# Mutating a nanobody against an EF-hand protein

The target is an EF-hand domain-containing protein from *Didymodactylos carnosus*.

Target sequence, possibly a single domain: MGVSGEVSQSEMLEINRSFREFDQDKNGYITRDEVKECLKKANVRALDAIVDHTLKEMDHSGDGRVSYAEYLKFMTAVYLGEHSDLKRQ

Starting nanobody, numbered sequentially: QVQLQESGGGLVQAGGSLRLSCAASGSIFRIYSMGWYRQAPGKEREQVAGIGRGGSTYYADSVKGRFTISRDNDTVYLQMNSLKPEDTAVYYCAAEATIIPFPGLRKIYWGQGTQVTVSS

This is the structural model for those sequences.
């Protein structure tokens, strides 16, 4: 993780807020069904394959659900990638 | 859905000023660019000003020097000075957003619009 590439405080808040929204049971994990339900509430149509692929990419433990640590690691990498794109402008 | 809450429109005399604001919210959304569009009766909607997450700005030629866009996190402002009757339009807040954690699902979301009327 580069020095100028650390996620900001506001980005950390975004990560934490979205995890809480998906983790409807408040058990510290999010599941495919929880994600699909939140997308439905947001009136978002996403292909199951995209949702499934993304969740599988996060689920390093392979237990069929995503812990907060796995979610944080994934989203940190996404946001750091966006920082690099913005600096090119 | 991303919720865009606009405020600041109204009636003003030519030469006057208005300040529009728009807050974007949504617990599973990440907001990238934000901006303002306007549409006068019988005309196509046109972009007035935009601002990226990195701070880069865009202005339509017709408003350069008179309008200033600024941003505080997911709230965007448009300071409109030296207003002219031809600035009369419905002004729409717009936000480019994606759904966390799906950055590939990027879309433009629109506010309901706020009327700006500049009397001569």
């Amino acid at each position: 993780m580069g020095v100028s590439g650390e996620v900001s405080q506001s980005e950390m808040l975004e990560i934490n807020r979205s995890f809480r929204e998906f983790d409807q049971d408040k058990n510290g994990y999010i599941t495919r069904d929880e994600v699909k339900e939140c997308l439905k509430k947001a009136n978002v149509r996403a292909l199951d394959a995209i949702v499934d692929h993304t969740l599988k990419e996060m689920d390093h433990s392979g237990d069929g659900r995503v812990s907060y640590a796995e979610y944080l690691k994934f989203m940190t990498a996404v946001y750091l990638g966006e920082h690099s794109d913005l600096k090119r402008q | 859905q991303v919720q865009l809450q606009e405020s600041g429109g109204g009636l003003v005399q030519a030469g006057g000023s208005l300040r529009l604001s728009c807050a974007a919210s949504g617990s599973i959304f990440r907001i990238y660019s934000m901006g303002w569009y306007r549409q006068a009766p019988g005309k196509e909607r046109e972009q007035v000003a935009g601002i990226g997450r990195g701070g880069s700005t865009y202005y339509a030629d017709s408003v350069k020097g008179r309008f200033t866009i600024s941003r505080d996190n997911d709230t965007v402002y448009l300071q409109m000075n030296s207003l002219k009757p031809e600035d009369t339009a419905v002004y729409y807040c717009a936000a480019e957003a994606t759904i966390i954690p799906f950055p590939g699902l990027r879309k433009i979301y629109w506010g309901q619009g706020t009327q700006v009327t500049v009397s001569s």

All structures and binding effects described here are computed predictions, not experimental findings.

## S27R/R30I

Predicted affinity following S27R/R30I turns out lower. Both mutations lie in the binder's CDR1, where S27 hydrogen-bonds to target R17 and E21, and R30 forms salt bridges with target E11, E14 and E82. Isoleucine cannot replace those bridges, but the mutant has no reliable binding geometry, and the two effects cannot be separated. The starting design stands.

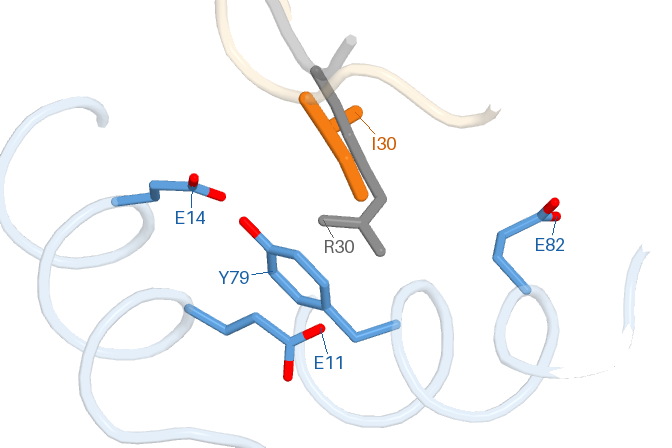
R30I beside target E11, E14, Y79 and E82, with the old side chain gray, the new one orange and target residues blue. Only one of the repeated predictions is pictured each time, with dashes for its possible hydrogen bonds; some don't hold up in repeat predictions, and the text doesn't count them.

## I28G

With I28G, modelled binding gets worse. In CDR1, I28 rests against S18, E21 and F22 on a target helix. Glycine removes the side chain and loosens the backbone, either of which could explain why the model finds no dependable pose. I28 stays.

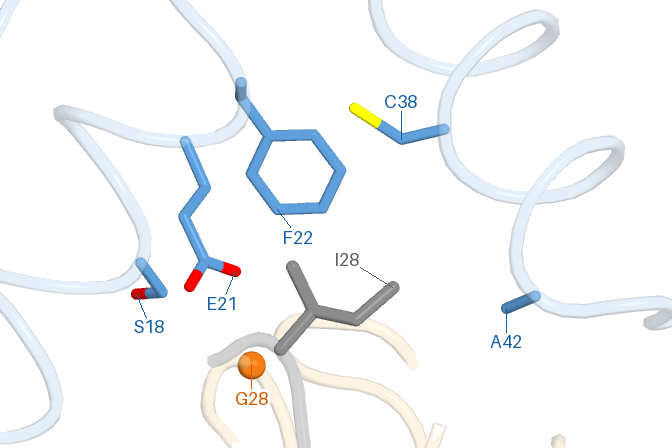
I28G with target S18, E21, F22, C38 and A42.

## F29M/F102Y

Predicted affinity for F29M/F102Y is compromised, and the mutant's placement is uncertain. F29 in CDR1 only grazes target R17, whereas F102 in CDR3 lies against target V35, V51 and T54. A tyrosine hydroxyl may suit that largely nonpolar patch poorly, although F29M could also contribute. Neither is kept.

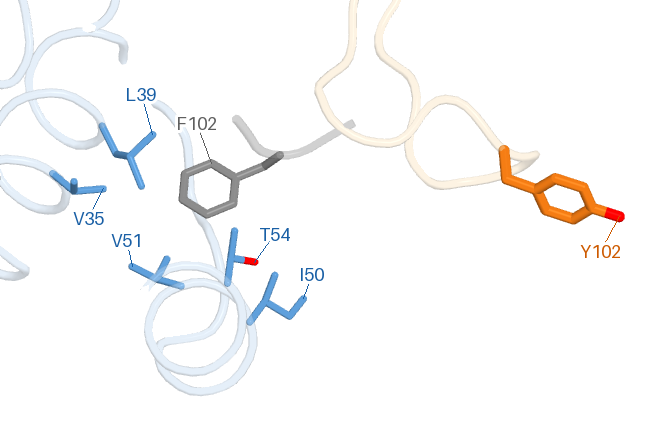
F102Y, overlaid on the earlier design's pose, with target V35, L39, I50, V51 and T54.

## I100W

The I100W mutant is predicted to bind worse and is dropped. I100 in CDR3 fits against target E14, S18 and M75. Tryptophan is also hydrophobic but much larger, so crowding is a plausible cause, though the mutant's structure is too uncertain to confirm it.

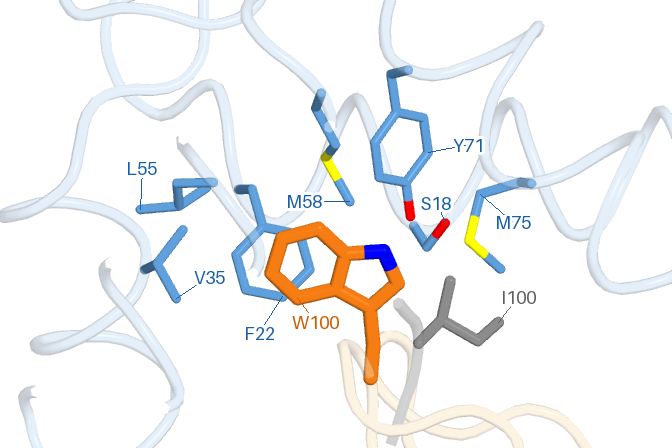
I100W among target S18, F22, M58, Y71 and M75.

## Y32F

According to the prediction, Y32F makes the binder about as good at holding the target as before. This CDR1 residue loses its hydrogen bond to target E82 while the ring stays against it, and binder R30 stops packing on target E11. The tyrosine hydroxyl seems to contribute little. With no clear gain, Y32 stays.

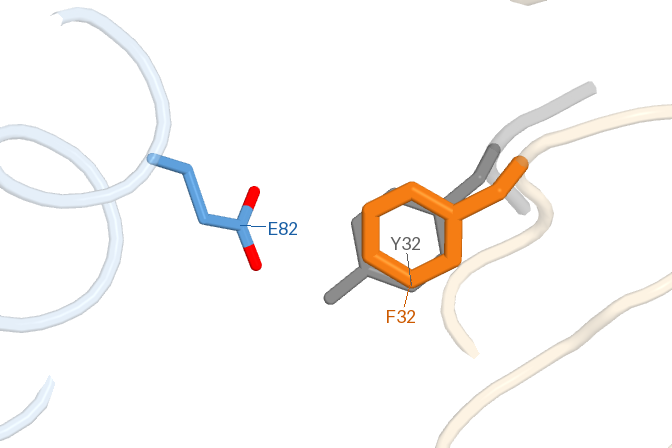
Y32F beside target E82.

## R30I

The expected effect of R30I alone is detrimental, and no convincing pose emerges. Besides bridging three target glutamates, binder R30 lies against target Y79. Isoleucine offers the acidic cluster neither charge nor hydrogen bonds, which probably explains the loss. The mutation is discarded.

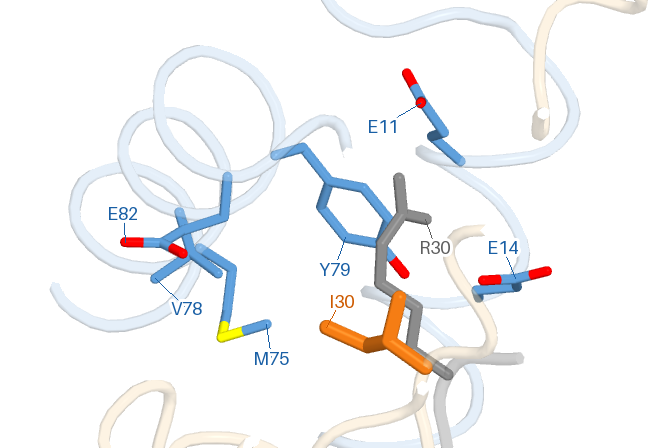
R30I with target E11, E14, Y79 and E82.

## L105I

Predicted affinity following L105I turns out higher. Leucine at this CDR3 position only brushes A46 in a target loop, while isoleucine packs against I50 in a helix. Moving the side-chain branch appears to improve the hydrophobic fit without adding bulk. This mutant becomes the best design so far.

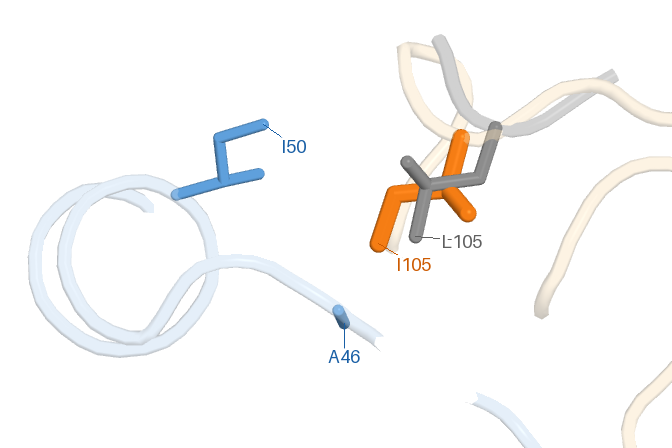
L105I near target A46 and I50.

## F102R

With F102R, modelled binding gets much worse, and the binder cannot be placed with confidence. The mutation replaces the CDR3 ring that covers target V35, V51 and T54 with a charged chain. Burying a charge against such a surface is likely to be costly, so F102 is retained.

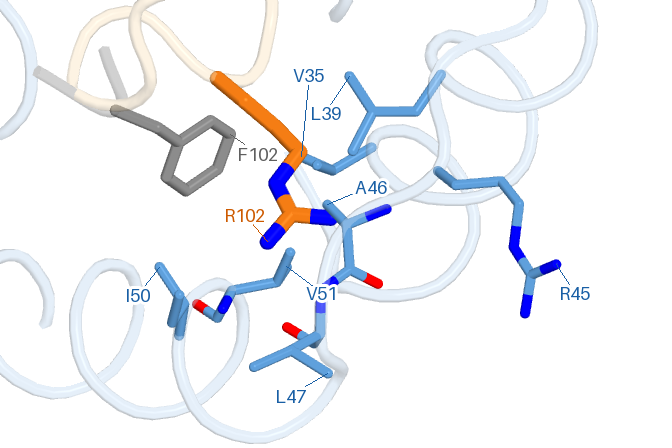
F102R, overlaid on the earlier design's pose, with target V35, L39, I50 and V51.

## R30H/E96V

Predicted affinity for R30H/E96V is improved. In place of arginine's three salt bridges, binder H30 hydrogen-bonds to target E14 and E82 and packs against both, as well as target Y79. A compact polar ring may fit this site better than a long charged chain. CDR3 position 96 makes no lasting target contact as either residue, but could act indirectly, so the credit belongs to the pair.

Elsewhere, binder F29 and Y32 gain contacts with target A42 and L86, respectively. Binder I28 loses target C38, and framework D74 comes close to the like-charged target E14. Both mutations are carried forward.

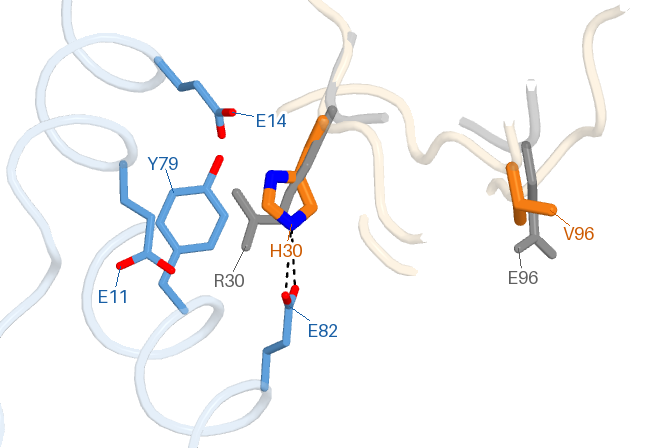
R30H/E96V, shown with target E11, E14, Y79 and E82.

## I100F

The I100F mutant is predicted to bind far worse and is dropped. Like tryptophan, phenylalanine at this CDR3 position yields no trustworthy pose. The two results suggest that the space beside target E14, S18 and M75 suits isoleucine better than a bulky aromatic ring.

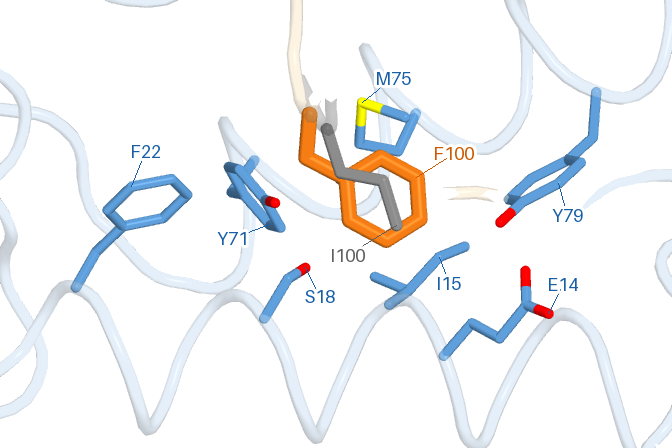
I100F among target E14, S18, F22, Y71 and M75.

## I28L/I105V

According to the prediction, I28L/I105V makes the binder much worse at holding the target. Leucine reshapes the CDR1 side chain against target S18, E21 and F22, while valine shortens the CDR3 side chain that reaches target I50. Either could spoil a close fit, and the unresolved pose does not say which. Both isoleucines stay.

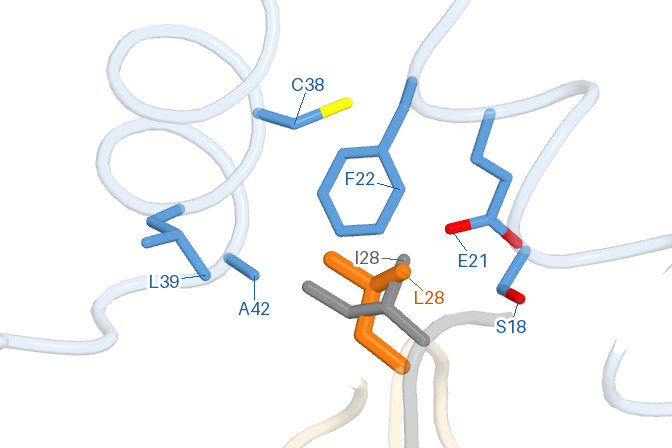
I28L with target S18, E21, F22, C38, L39 and A42.

## F29W/P101F

The expected effect of F29W/P101F is strongly detrimental, leaving the complex ill defined. Binder F29 now lies against target A42 and V44, and P101 in CDR3 nestles among target F22, M58, Y71, F74 and M75. Both replacements add bulk, and losing proline also frees the loop's backbone. Crowding or a changed loop shape could be responsible. Neither is kept.

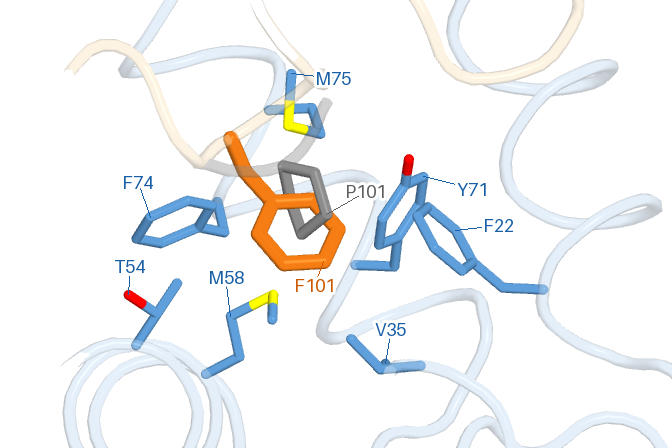
P101F among target F22, M58, Y71, F74 and M75.

## G26S/F29G

Predicted affinity following G26S/F29G turns out far lower. G26 makes only glancing contact with target R17, but serine restricts its backbone, while F29G removes the ring against target A42 and V44. Either might disturb CDR1, and there is no reliable structure to distinguish them. The pair is discarded.

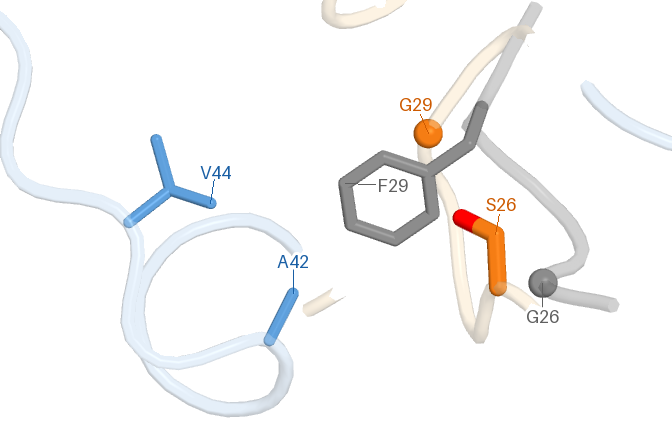
G26S/F29G, shown with target A42 and V44.

## K107L

With K107L, modelled binding stays about where it was. Lysine in CDR3 hardly reaches target R45, whereas leucine packs against the neighboring V44. Meanwhile, binder Y32 loses its contact with target L86, which may offset the gain. The best design so far is unchanged.

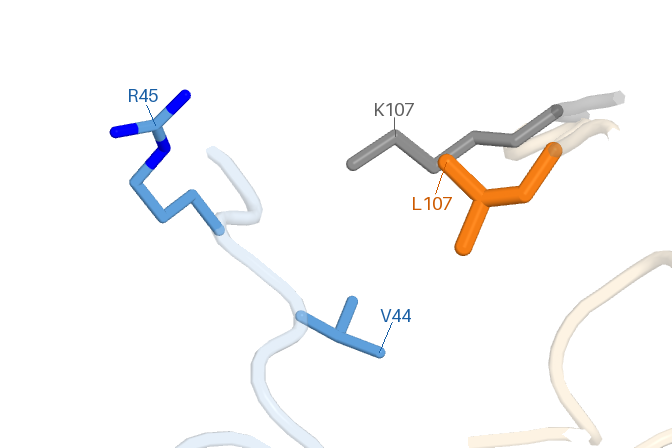
K107L near target V44 and R45.

## Y32R/I99P

Predicted affinity for Y32R/I99P is severely compromised, with no credible pose. Binder Y32 lies against target E82 and L86, and I99 in CDR3 against target V44. Arginine might be expected to suit a nearby glutamate, but proline constrains the backbone just ahead of the binder's closely packed residues 100–102. The cause remains open, and neither mutation is kept.

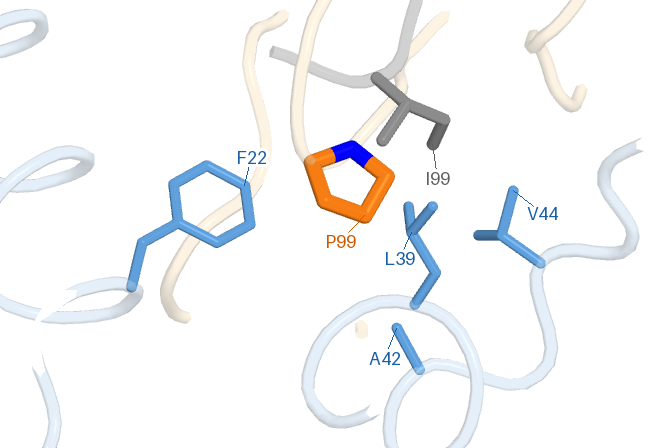
I99P with target F22, L39, A42 and V44.

## Y32N/K107L

The Y32N/K107L mutant is predicted to bind better and is kept. Binder N32 trades tyrosine's packing on target E82 and L86 for a hydrogen bond to E82, and L107 again meets target V44. Because K107L alone made little difference, Y32N appears to supply the gain, at least alongside L107. A short amide may meet the glutamate more comfortably than an aromatic ring does.

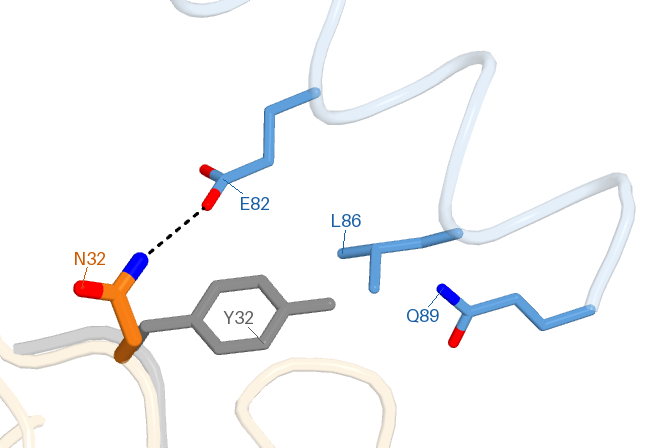
Y32N with target E82, L86 and Q89.

## H30R/V96E

According to the prediction, H30R/V96E makes the binder much worse at holding the target. Restoring these starting residues recovers the salt bridges from position 30 to target E11, E14 and E82, while E96 has no stable target partner. Binder F29 gains a backbone hydrogen bond to target R17, but I28 loses its packing on target S18, and N32 its bond to target E82. Salt bridges evidently do not guarantee a better interface. H30 and V96 stay.

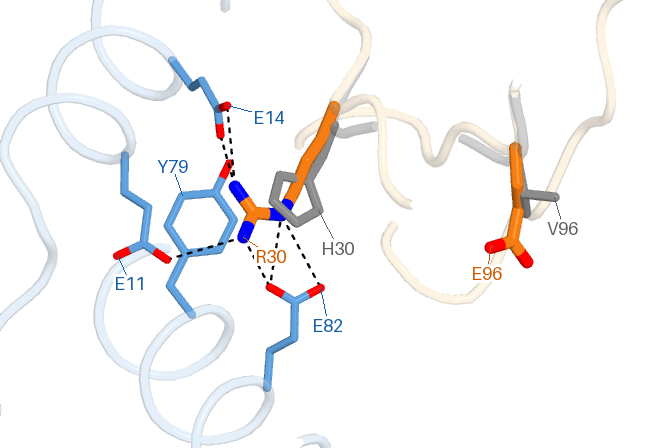
H30R/V96E, shown with target E11, E14, Y79 and E82.

## I99V

The expected effect of I99V is beneficial. Valine keeps the contact with target V44, and binder F102 now also reaches target L39. Trimming one carbon may let CDR3 settle more closely into the hydrophobic surface. This mutant becomes the best design so far.

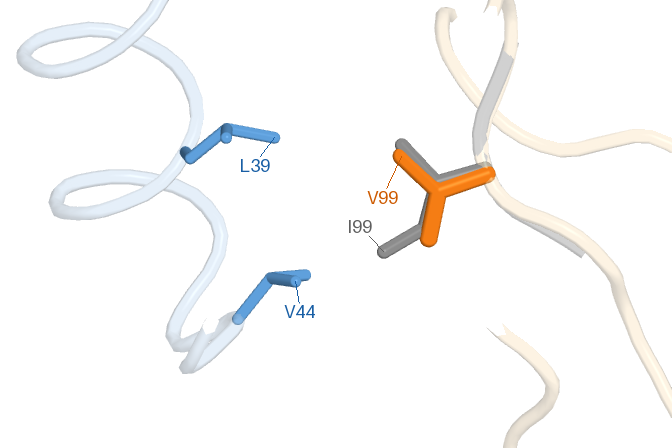
I99V near target L39 and V44.

## H30R/I105L

Predicted affinity following H30R/I105L turns out far lower. Binder R30 again exchanges histidine's hydrogen bonds for three salt bridges, and F29 regains its backbone bond to target R17. Binder L105 gives up target I50 and only skims A46. The earlier gain from L105I suggests that reversing it contributes, so arginine cannot be assigned the whole loss. Neither mutation is kept.

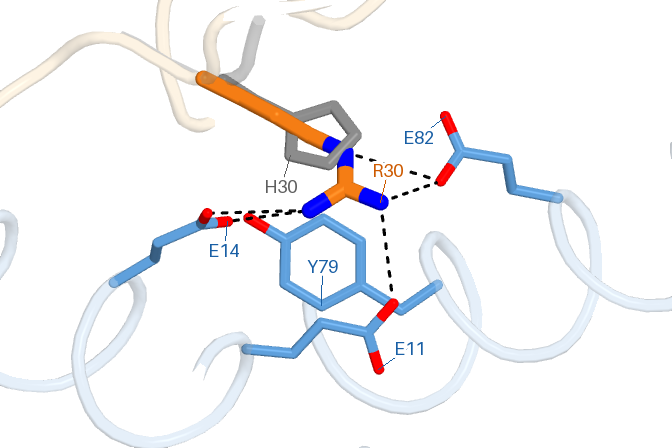
H30R with target E11, E14, Y79 and E82.

## The final design

The best design overall carries R30H/Y32N/E96V/I99V/L105I/K107L. It is predicted to bind far better than the starting nanobody, with a confidently modelled interface.

Final sequence: QVQLQESGGGLVQAGGSLRLSCAASGSIFHINSMGWYRQAPGKEREQVAGIGRGGSTYYADSVKGRFTISRDNDTVYLQMNSLKPEDTAVYYCAAVATVIPFPGIRLIYWGQGTQVTVSS

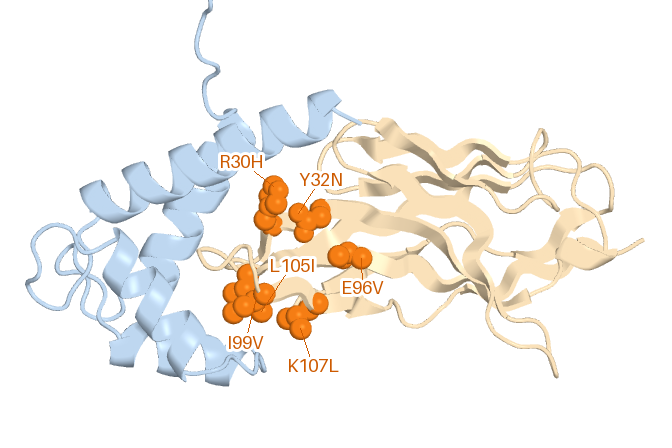
The final complex, with the target pale blue, the binder pale orange and side chains that differ from the start as orange spheres.

## What this target wants from a binder

The predictions favor a closely fitted hydrophobic CDR3. Binder I100, P101 and F102 form its center, against a target surface that includes F22, V35, L39, M58, Y71, F74 and M75, with binder P103 resting on target V78. Around them, the favored side chains are aliphatic: V99 and L107 against target V44, and I105 against target I50.

In CDR1, the predictions favor nonpolar I28 and F29 against target F22, A42 and V44, and compact hydrogen-bonding residues facing the glutamates: H30 for target E14 and E82, and N32 for E82. H30 is supported together with V96, and N32 together with L107.

The changes to avoid are aromatic bulk at binder position 100, arginine at 102, glycine at 28 and isoleucine at 30. Replacing F29 or P101, or returning to R30, also fares poorly in the predictions, though only alongside other mutations.